User: The target is the phosphotransferase system lactose/cellobiose-specific IIB subunit from Chloroflexota.

Target sequence: MAHKVILVSCVSGTATAETTAAKIRKIAAERKWDVSVKVAEFRKLKEAVPGCDVLVQIAPSDPTDYGIPKISGVPFLTGFELDETIETLDKIIKAESPKEPEKTD

Starting binder: SEGERAALRANYRHVIRLFRIDIRDAQNLLRNGGPSAFDARFYSDFIAWARRLIRELQRRIAQ

In silico complex, binder last:
């Protein structure tokens, strides 16, 4: 299983994003996920995406396609649908990354 | 259990505080004239949505 990077963001400031990131780090430790968790402000989100594998966002009205899987961060705060959200994140983290086709000989 | 319900209410109060901080930050961005017209609608939609979530959490605390 390759190391994965979870990017967490909210709409304004970082208060909800930092708390969500802390919760995810705790779950990752319990489940022994090989991940790192980053927080980015919304205004810097597009430039933070390169190198990240999944976006956990507390911004349900953001229709932007960031080119990586996006899930709601709200369940990590409220507990609503948390088990389902953890299982979705688990599947994304355990998905095989595309192989790099340009290996050097 | 009563301990689990108390912990849940404490968590909901904490989450309400977090969303109020994010709402205040969005309101400051709107007042200071920094965002484009698109960003202004996005922050306004966020404020409305976050207020609805706060009300739902308040209802659950009162149960």
């Amino acid at each position: 299983m390759a190391h994965k990077v979870i990017l967490v963001s909210c709409v304004s400031g970082t208060a909800t994003a930092e708390t969500t990131a802390a919760k995810i780090r705790k779950i990752a430790a319990e489940r022994k996920w090989d991940v790192s968790v980053k927080v980015a402000e919304f205004r810097k989100l597009k430039e933070a995406v390169p190198g990240c594998d999944v976006l956990v966002q507390i911004a349900p009205s953001d229709p932007t396609d960031y080119g990586i899987p996006k899930i709601s961060g709200v369940p990590f705060l409220t507990g609503f649908e948390l088990d389902e959200t953890i299982e979705t994140l688990d599947k994304i983290i355990k998905a095989e990354s595309p192989k790099e086709p340009e290996k050097t000989d | 259990s009563e301990g689990e319900r108390a912990a849940l209410r404490a968590n909901y109060r904490h989450v309400i505080r977090l969303f109020r901080i994010d709402i205040r930050d969005a309101q400051n961005l709107l007042r200071n004239g920094g965002p484009s017209a698109f960003d202004a609608r996005f922050y306004s939609d966020f404020i409305a949505w976050a207020r609805r979530l706060i009300r739902e959490l308040q209802r659950r605390i009162a149960q």

Reply: Nothing here is measured in a lab: structures and outcomes alike are computed predictions.

User: Binder D25, in helix 1, rests against target S12. Does D25N leave predicted affinity intact?

Reply: Yes, it is about the same. The asparagine also rests on target S12, suggesting that the charge is dispensable. The starting design stays.

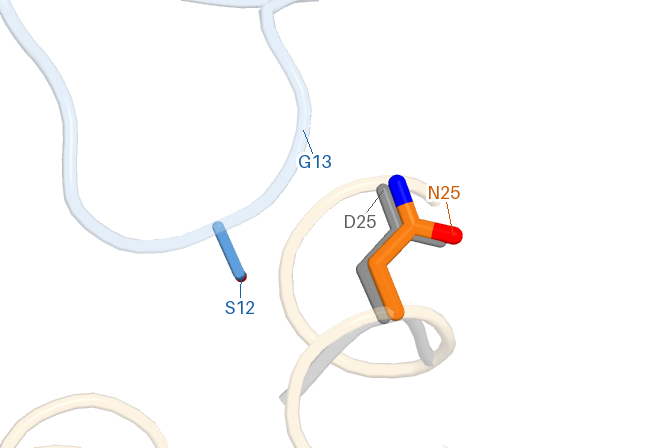
D25N near target S12 and G13, with the old side chain gray, the new one orange and target residues blue. These views use one predicted model apiece and draw its polar contacts as dashes; the description keeps to bonds found in a majority of the models.

User: Binder F42, in helix 2, contacts target V11, F42, A59 and D62. Is F42Y predicted to be affinity-enhancing, affinity-reducing or neutral?

Reply: Affinity-enhancing, and it becomes the best design so far. The tyrosine keeps only target F42 and A59, but binder F38 gains target P63, binder D39 gains target F42, and the hydrogen bonding to target S12 shifts to binder D25. The benefit may come from this resettling.

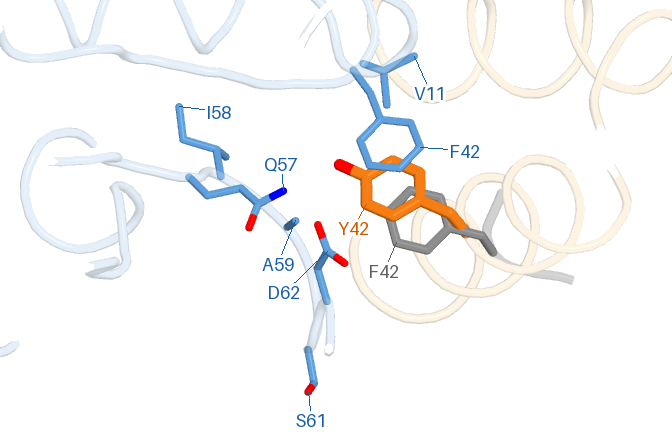
F42Y with target V11, F42, A59 and D62.

User: Binder D25 now hydrogen-bonds to target S12. Would adding D25F improve predicted binding?

Reply: No, it's a lateral change. The ring lies against target V11 and S12, perhaps making up for the lost hydrogen bond.

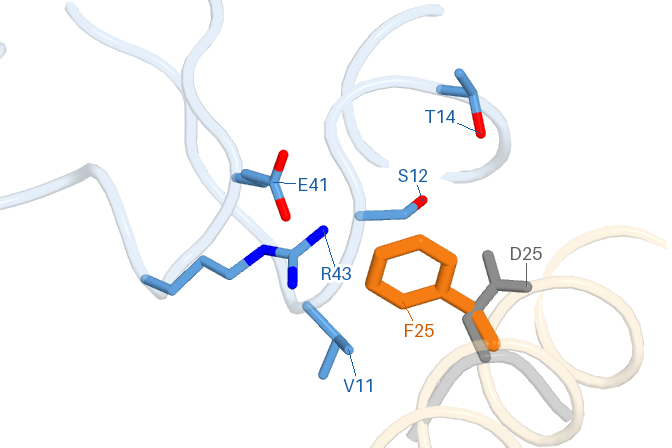
D25F with target V11 and S12.

User: Binder Y43, in helix 2, leans on target F42. Good or bad for predicted binding: Y43F?

Reply: Neither. The phenylalanine touches target V11, F42 and R43 without a clear benefit, and the hydroxyl seems unnecessary.

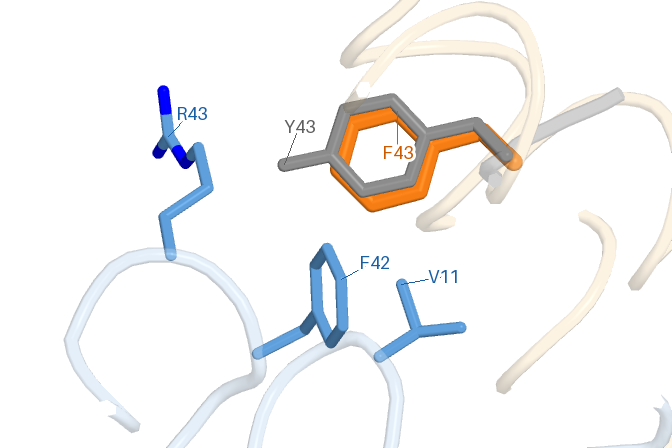
Y43F with target V11, F42 and R43.

User: Binder L29, in helix 1, grazes target V11 and R43, while binder Y42 contacts target F42 and A59. Is predicted affinity intact after L29I/Y42I?

Reply: Yes, about unchanged. Binder I29 remains peripheral. Binder I42 meets target V11, F42, S61, D62 and P63, with a backbone hydrogen bond to S61, so a ring may not be essential here.

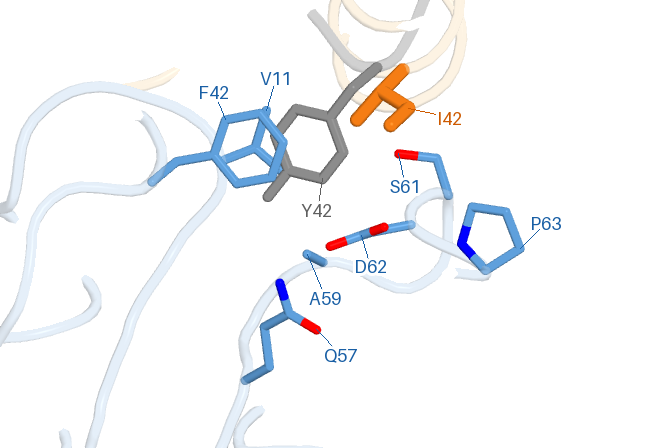
Y42I with target V11, F42, S61, D62 and P63.

User: Binder D25 bonds to target S12, and binder F46, in helix 2, sits against target C10, V11 and P60. How does the prediction classify D25G/F46L?

Reply: Strongly affinity-reducing. The glycine hardly reaches target S12, and the leucine loses target C10. Glycine may destabilize the helix and leucine may underfill the site, but their effects can't be separated.

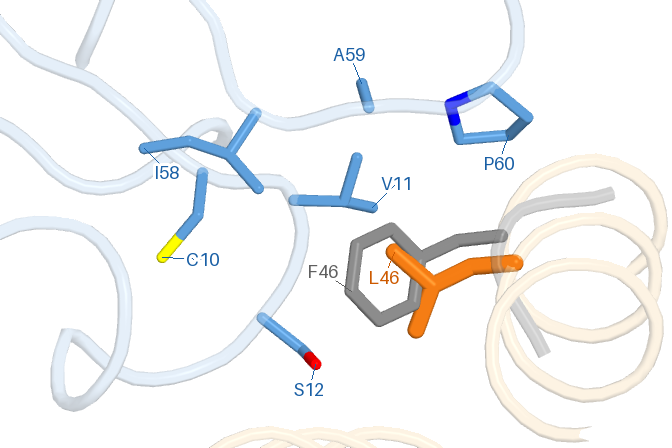
F46L with target C10, V11 and P60.

User: Binder L18, in helix 1, lies on target A15 and T19. Would L18F be a predicted improvement on the best design so far?

Reply: No, a large setback. The ring touches the same residues, while distant binder L57 loses target F80. Possibly the extra bulk shifts the binder against this target helix.

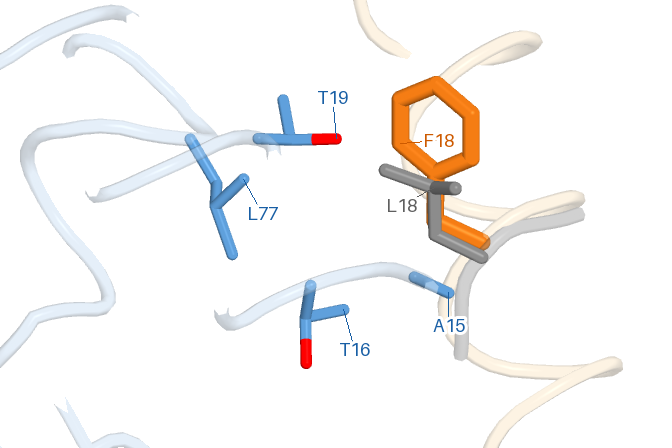
L18F with target A15 and T19.

User: Take binder L18, on target A15 and T19, together with binder F46, on target C10, V11 and P60. Good or bad in the prediction: L18Y/F46Y?

Reply: Very bad. Binder Y18 keeps only target T19, and binder Y46 only target V11. This fits position 18 disliking rings, though either substitution could be responsible.

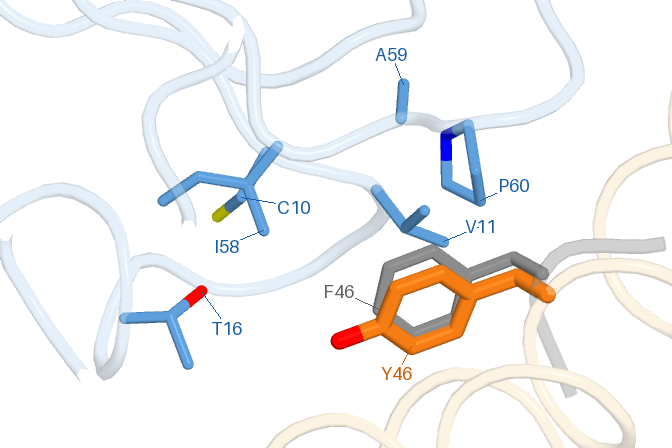
F46Y with target C10, V11 and P60.

User: Binder F19, in helix 1, nestles among target T16, I58 and L77. Does predicted affinity survive F19E?

Reply: No, it drops sharply. The glutamate only brushes target T16 and L77, and binder I21 and D22 lose packing too. A charge probably suits this largely nonpolar patch poorly.

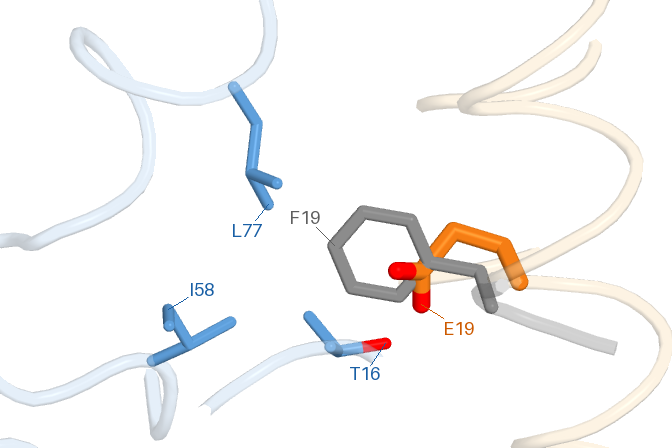
F19E with target T16, I58 and L77.

User: Binder F19 covers that patch, and binder F46 covers target C10, V11 and P60. What is the predicted class for F19Y/F46N?

Reply: Strongly affinity-reducing. The tyrosine keeps the old ring's partners. The asparagine touches target V11, A59 and S61 and bonds to the S61 backbone, but loses C10 and P60. Added polarity at either nonpolar site could be the cost.

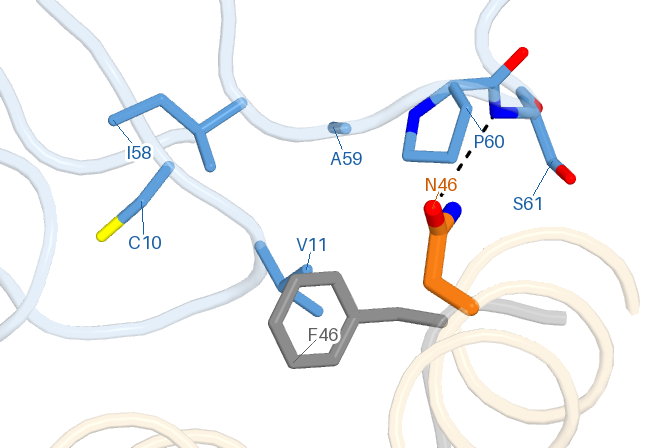
F46N with target C10, V11, A59, P60 and S61.

User: Binder F19 contacts target T16, I58 and L77, and binder L53, in helix 2, skims target V74 and T78. Would switching to F19N/L53M improve predicted binding?

Reply: No, it's a major setback. The methionine settles on target V74, but the asparagine barely reaches target T16 and leaves I58 and L77. Losing the ring is the likelier cause, given F19E.

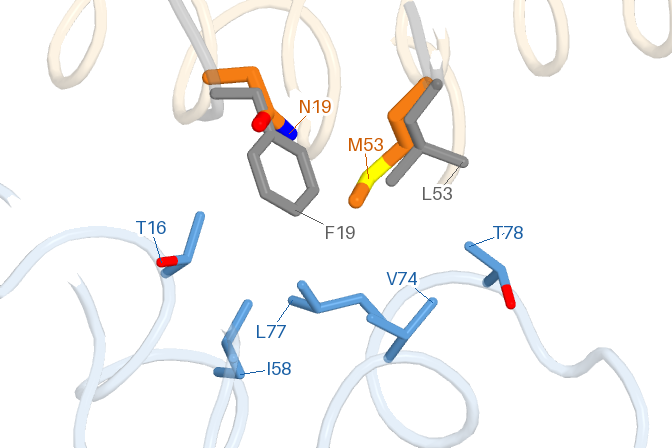
F19N/L53M with target T16, I58, V74, L77 and T78.

User: Binder A26, in helix 1, touches target V11, and binder Y42 touches target F42 and A59. Is A26R/Y42T predicted to be good or bad?

Reply: Very bad. The arginine lies on target S12, and the threonine on target V11 and F42. Binder L18 and I21 both lose target A15, so the long arginine may displace helix 1, although it isn't tested alone.

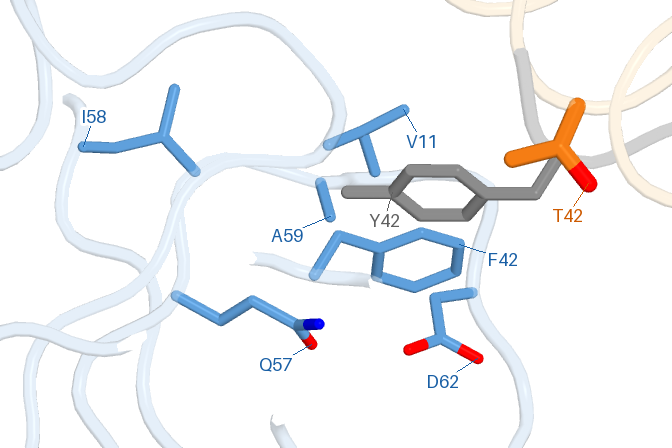
Y42T with target V11, F42 and A59.

User: Binder R60, near the end of helix 2, rests on target F80. Does R60E preserve predicted affinity?

Reply: No, affinity drops. The glutamate still touches target F80, but binder F38 and D39 lose target F42. Arginine's flat, positive group plausibly suits an aromatic face better than a carboxylate does.

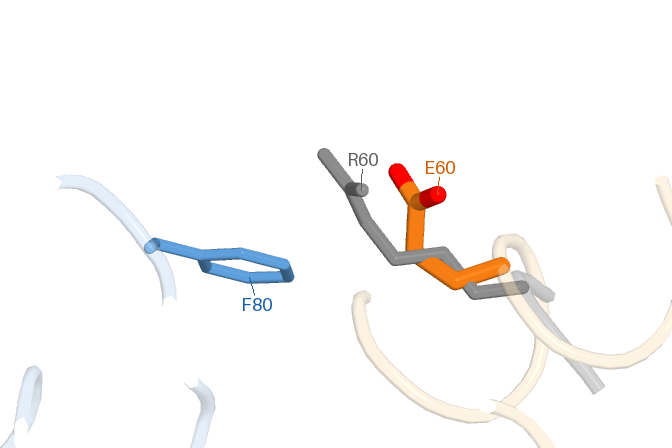
R60E with target F80.

User: Binder F19 sits on target T16, I58 and L77, and binder R60 on target F80. Enhancing, reducing or neutral in the prediction: F19Y/R60K?

Reply: Strongly affinity-reducing. Both keep their partners, while binder Y42 loses target A59 and binder F46 loses target C10. Both F19Y designs fare badly, which casts suspicion on the hydroxyl, but each carries another substitution.

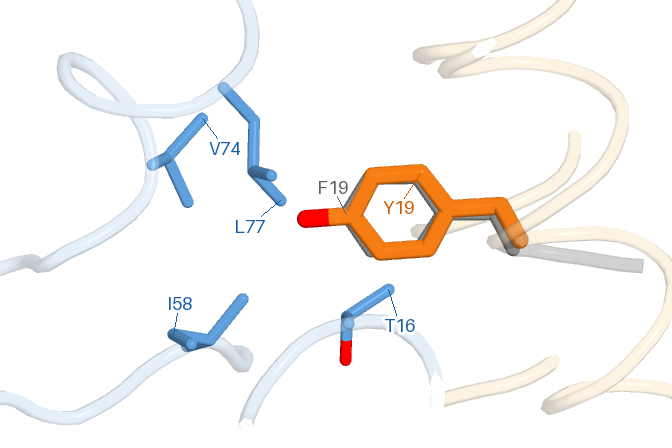
F19Y with target T16, I58 and L77.

User: Binder D22, in helix 1, hydrogen-bonds to target S12 and T16 and packs against T16. Would D22E be a predicted step up?

Reply: No, a setback. The glutamate still bonds to both and reaches target C10, but binder L18 and I21 lose target A15. Its extra length may push the helix away.

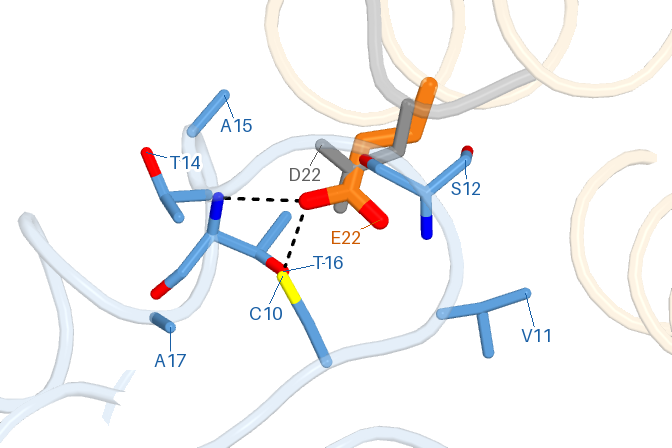
D22E with target C10, S12, A15 and T16.

User: Binder F38, in helix 2, contacts target F42 and P63, and binder Y42 contacts target F42 and A59. Good or bad for modelled binding: F38M/Y42L?

Reply: Neither. The methionine makes no lasting contact, while the leucine meets target F42, S61 and D62. The ring at binder position 38 seems dispensable in this combination.

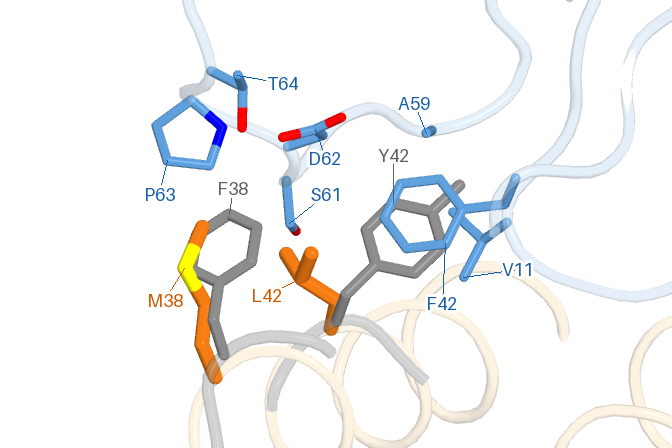
F38M/Y42L with target F42, S61, D62 and P63.

User: Binder D39, in helix 2, touches target F42, as does binder Y42, which also reaches target A59. Does D39W/Y42V leave predicted affinity intact?

Reply: No, it falls. The tryptophan lies on target R43, and the valine on target V11 and F42. Valine may be too small, as threonine may be, but the tryptophan could equally be at fault.

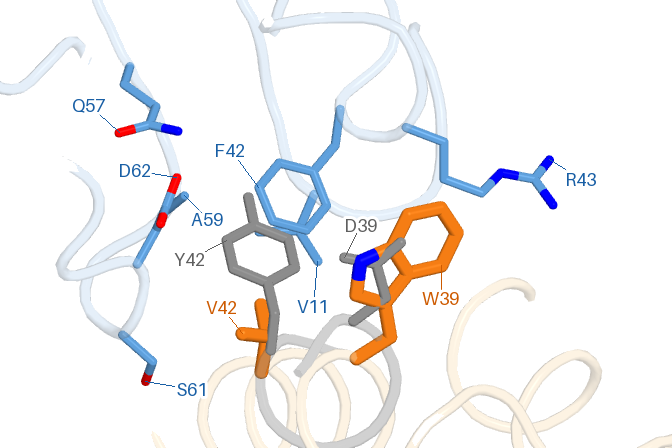
D39W/Y42V with target V11, F42, R43 and A59.

User: Back to binder D22, with its bonds to target S12 and T16. How is D22T classified in the prediction?

Reply: Affinity-reducing. The threonine keeps only a hydrogen bond to target T16. Taken with D22E, this suggests that both aspartate's reach and its carboxylate suit the site.

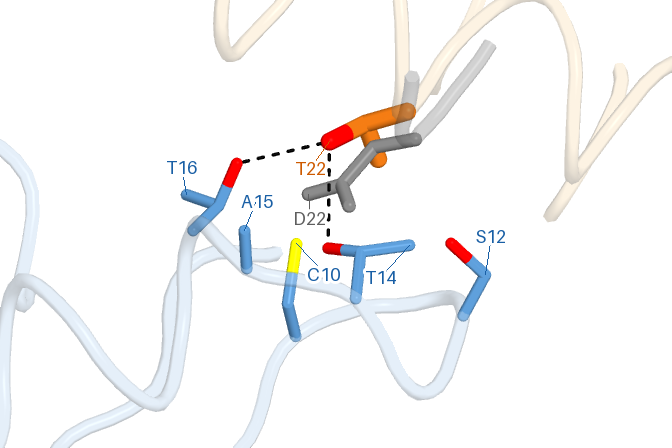
D22T with target S12 and T16.

User: Binder D39 touches target F42, and binder A48, also in helix 2, has no stable target contact. Would D39E/A48G beat the best design so far in predicted binding?

Reply: Yes, an improvement, and it is carried forward. The glutamate forms a salt bridge with target R43, which also gains a hydrogen bond from the backbone of binder G33. The glycine makes no steady contact. The longer acid's reach is the likely reason, though neither substitution is tested alone.

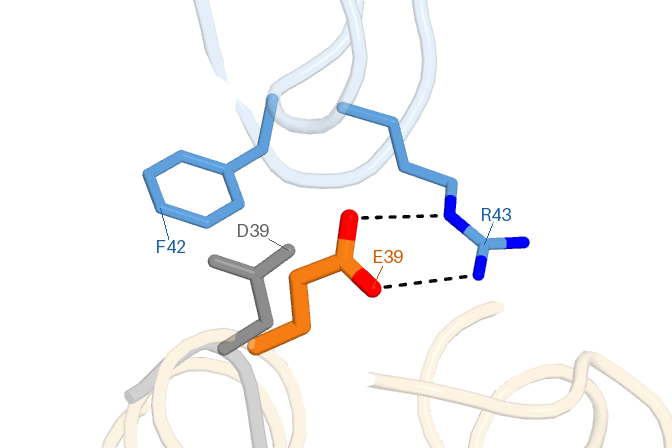
D39E with target F42 and R43.

User: Which design is best overall?

Reply: D39E/F42Y/A48G, which is predicted to bind far better than the start, with a confidently modelled interface.

Final binder: SEGERAALRANYRHVIRLFRIDIRDAQNLLRNGGPSAFEARYYSDFIGWARRLIRELQRRIAQ

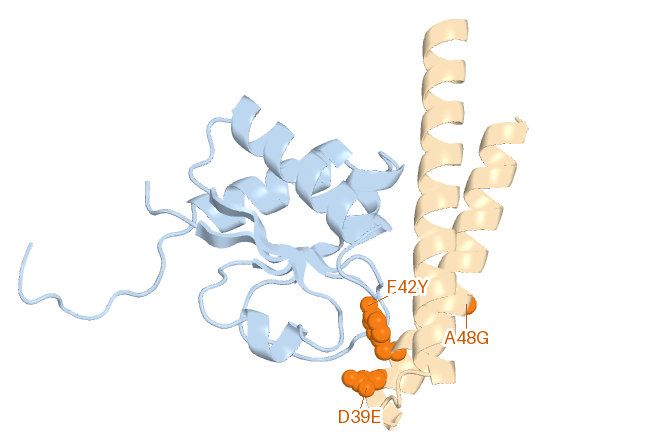
The whole final complex, with the target pale blue, the binder pale orange and side chains that differ from the start as orange spheres.

User: What does this target want from a binder?

Reply: The predictions favor a nonpolar core with well-fitted polar contacts beside it. On binder helix 1, that means phenylalanine at 19 against target T16, I58 and L77, leucine at 18 against target A15 and T19, and aspartate at 22 for target T16. Position 25 is more forgiving, accepting asparagine or phenylalanine.

On binder helix 2, they favor phenylalanine at 46 over target C10 and V11, though every replacement there comes with another substitution. Tyrosine is favored at 42, with isoleucine or leucine tolerated in the pairs tried. Glutamate at 39 appears to suit target R43, and arginine at 60 suits target F80. Binder W49 covers target I58, A59, P60 and V74, but is never varied.

The predictions argue against rings at binder position 18, charged or polar residues at 19, glutamate or threonine at 22, and an acid at 60. Less certainly, they disfavor replacing the phenylalanine at 46, a small side chain at 42 and a long one at 26.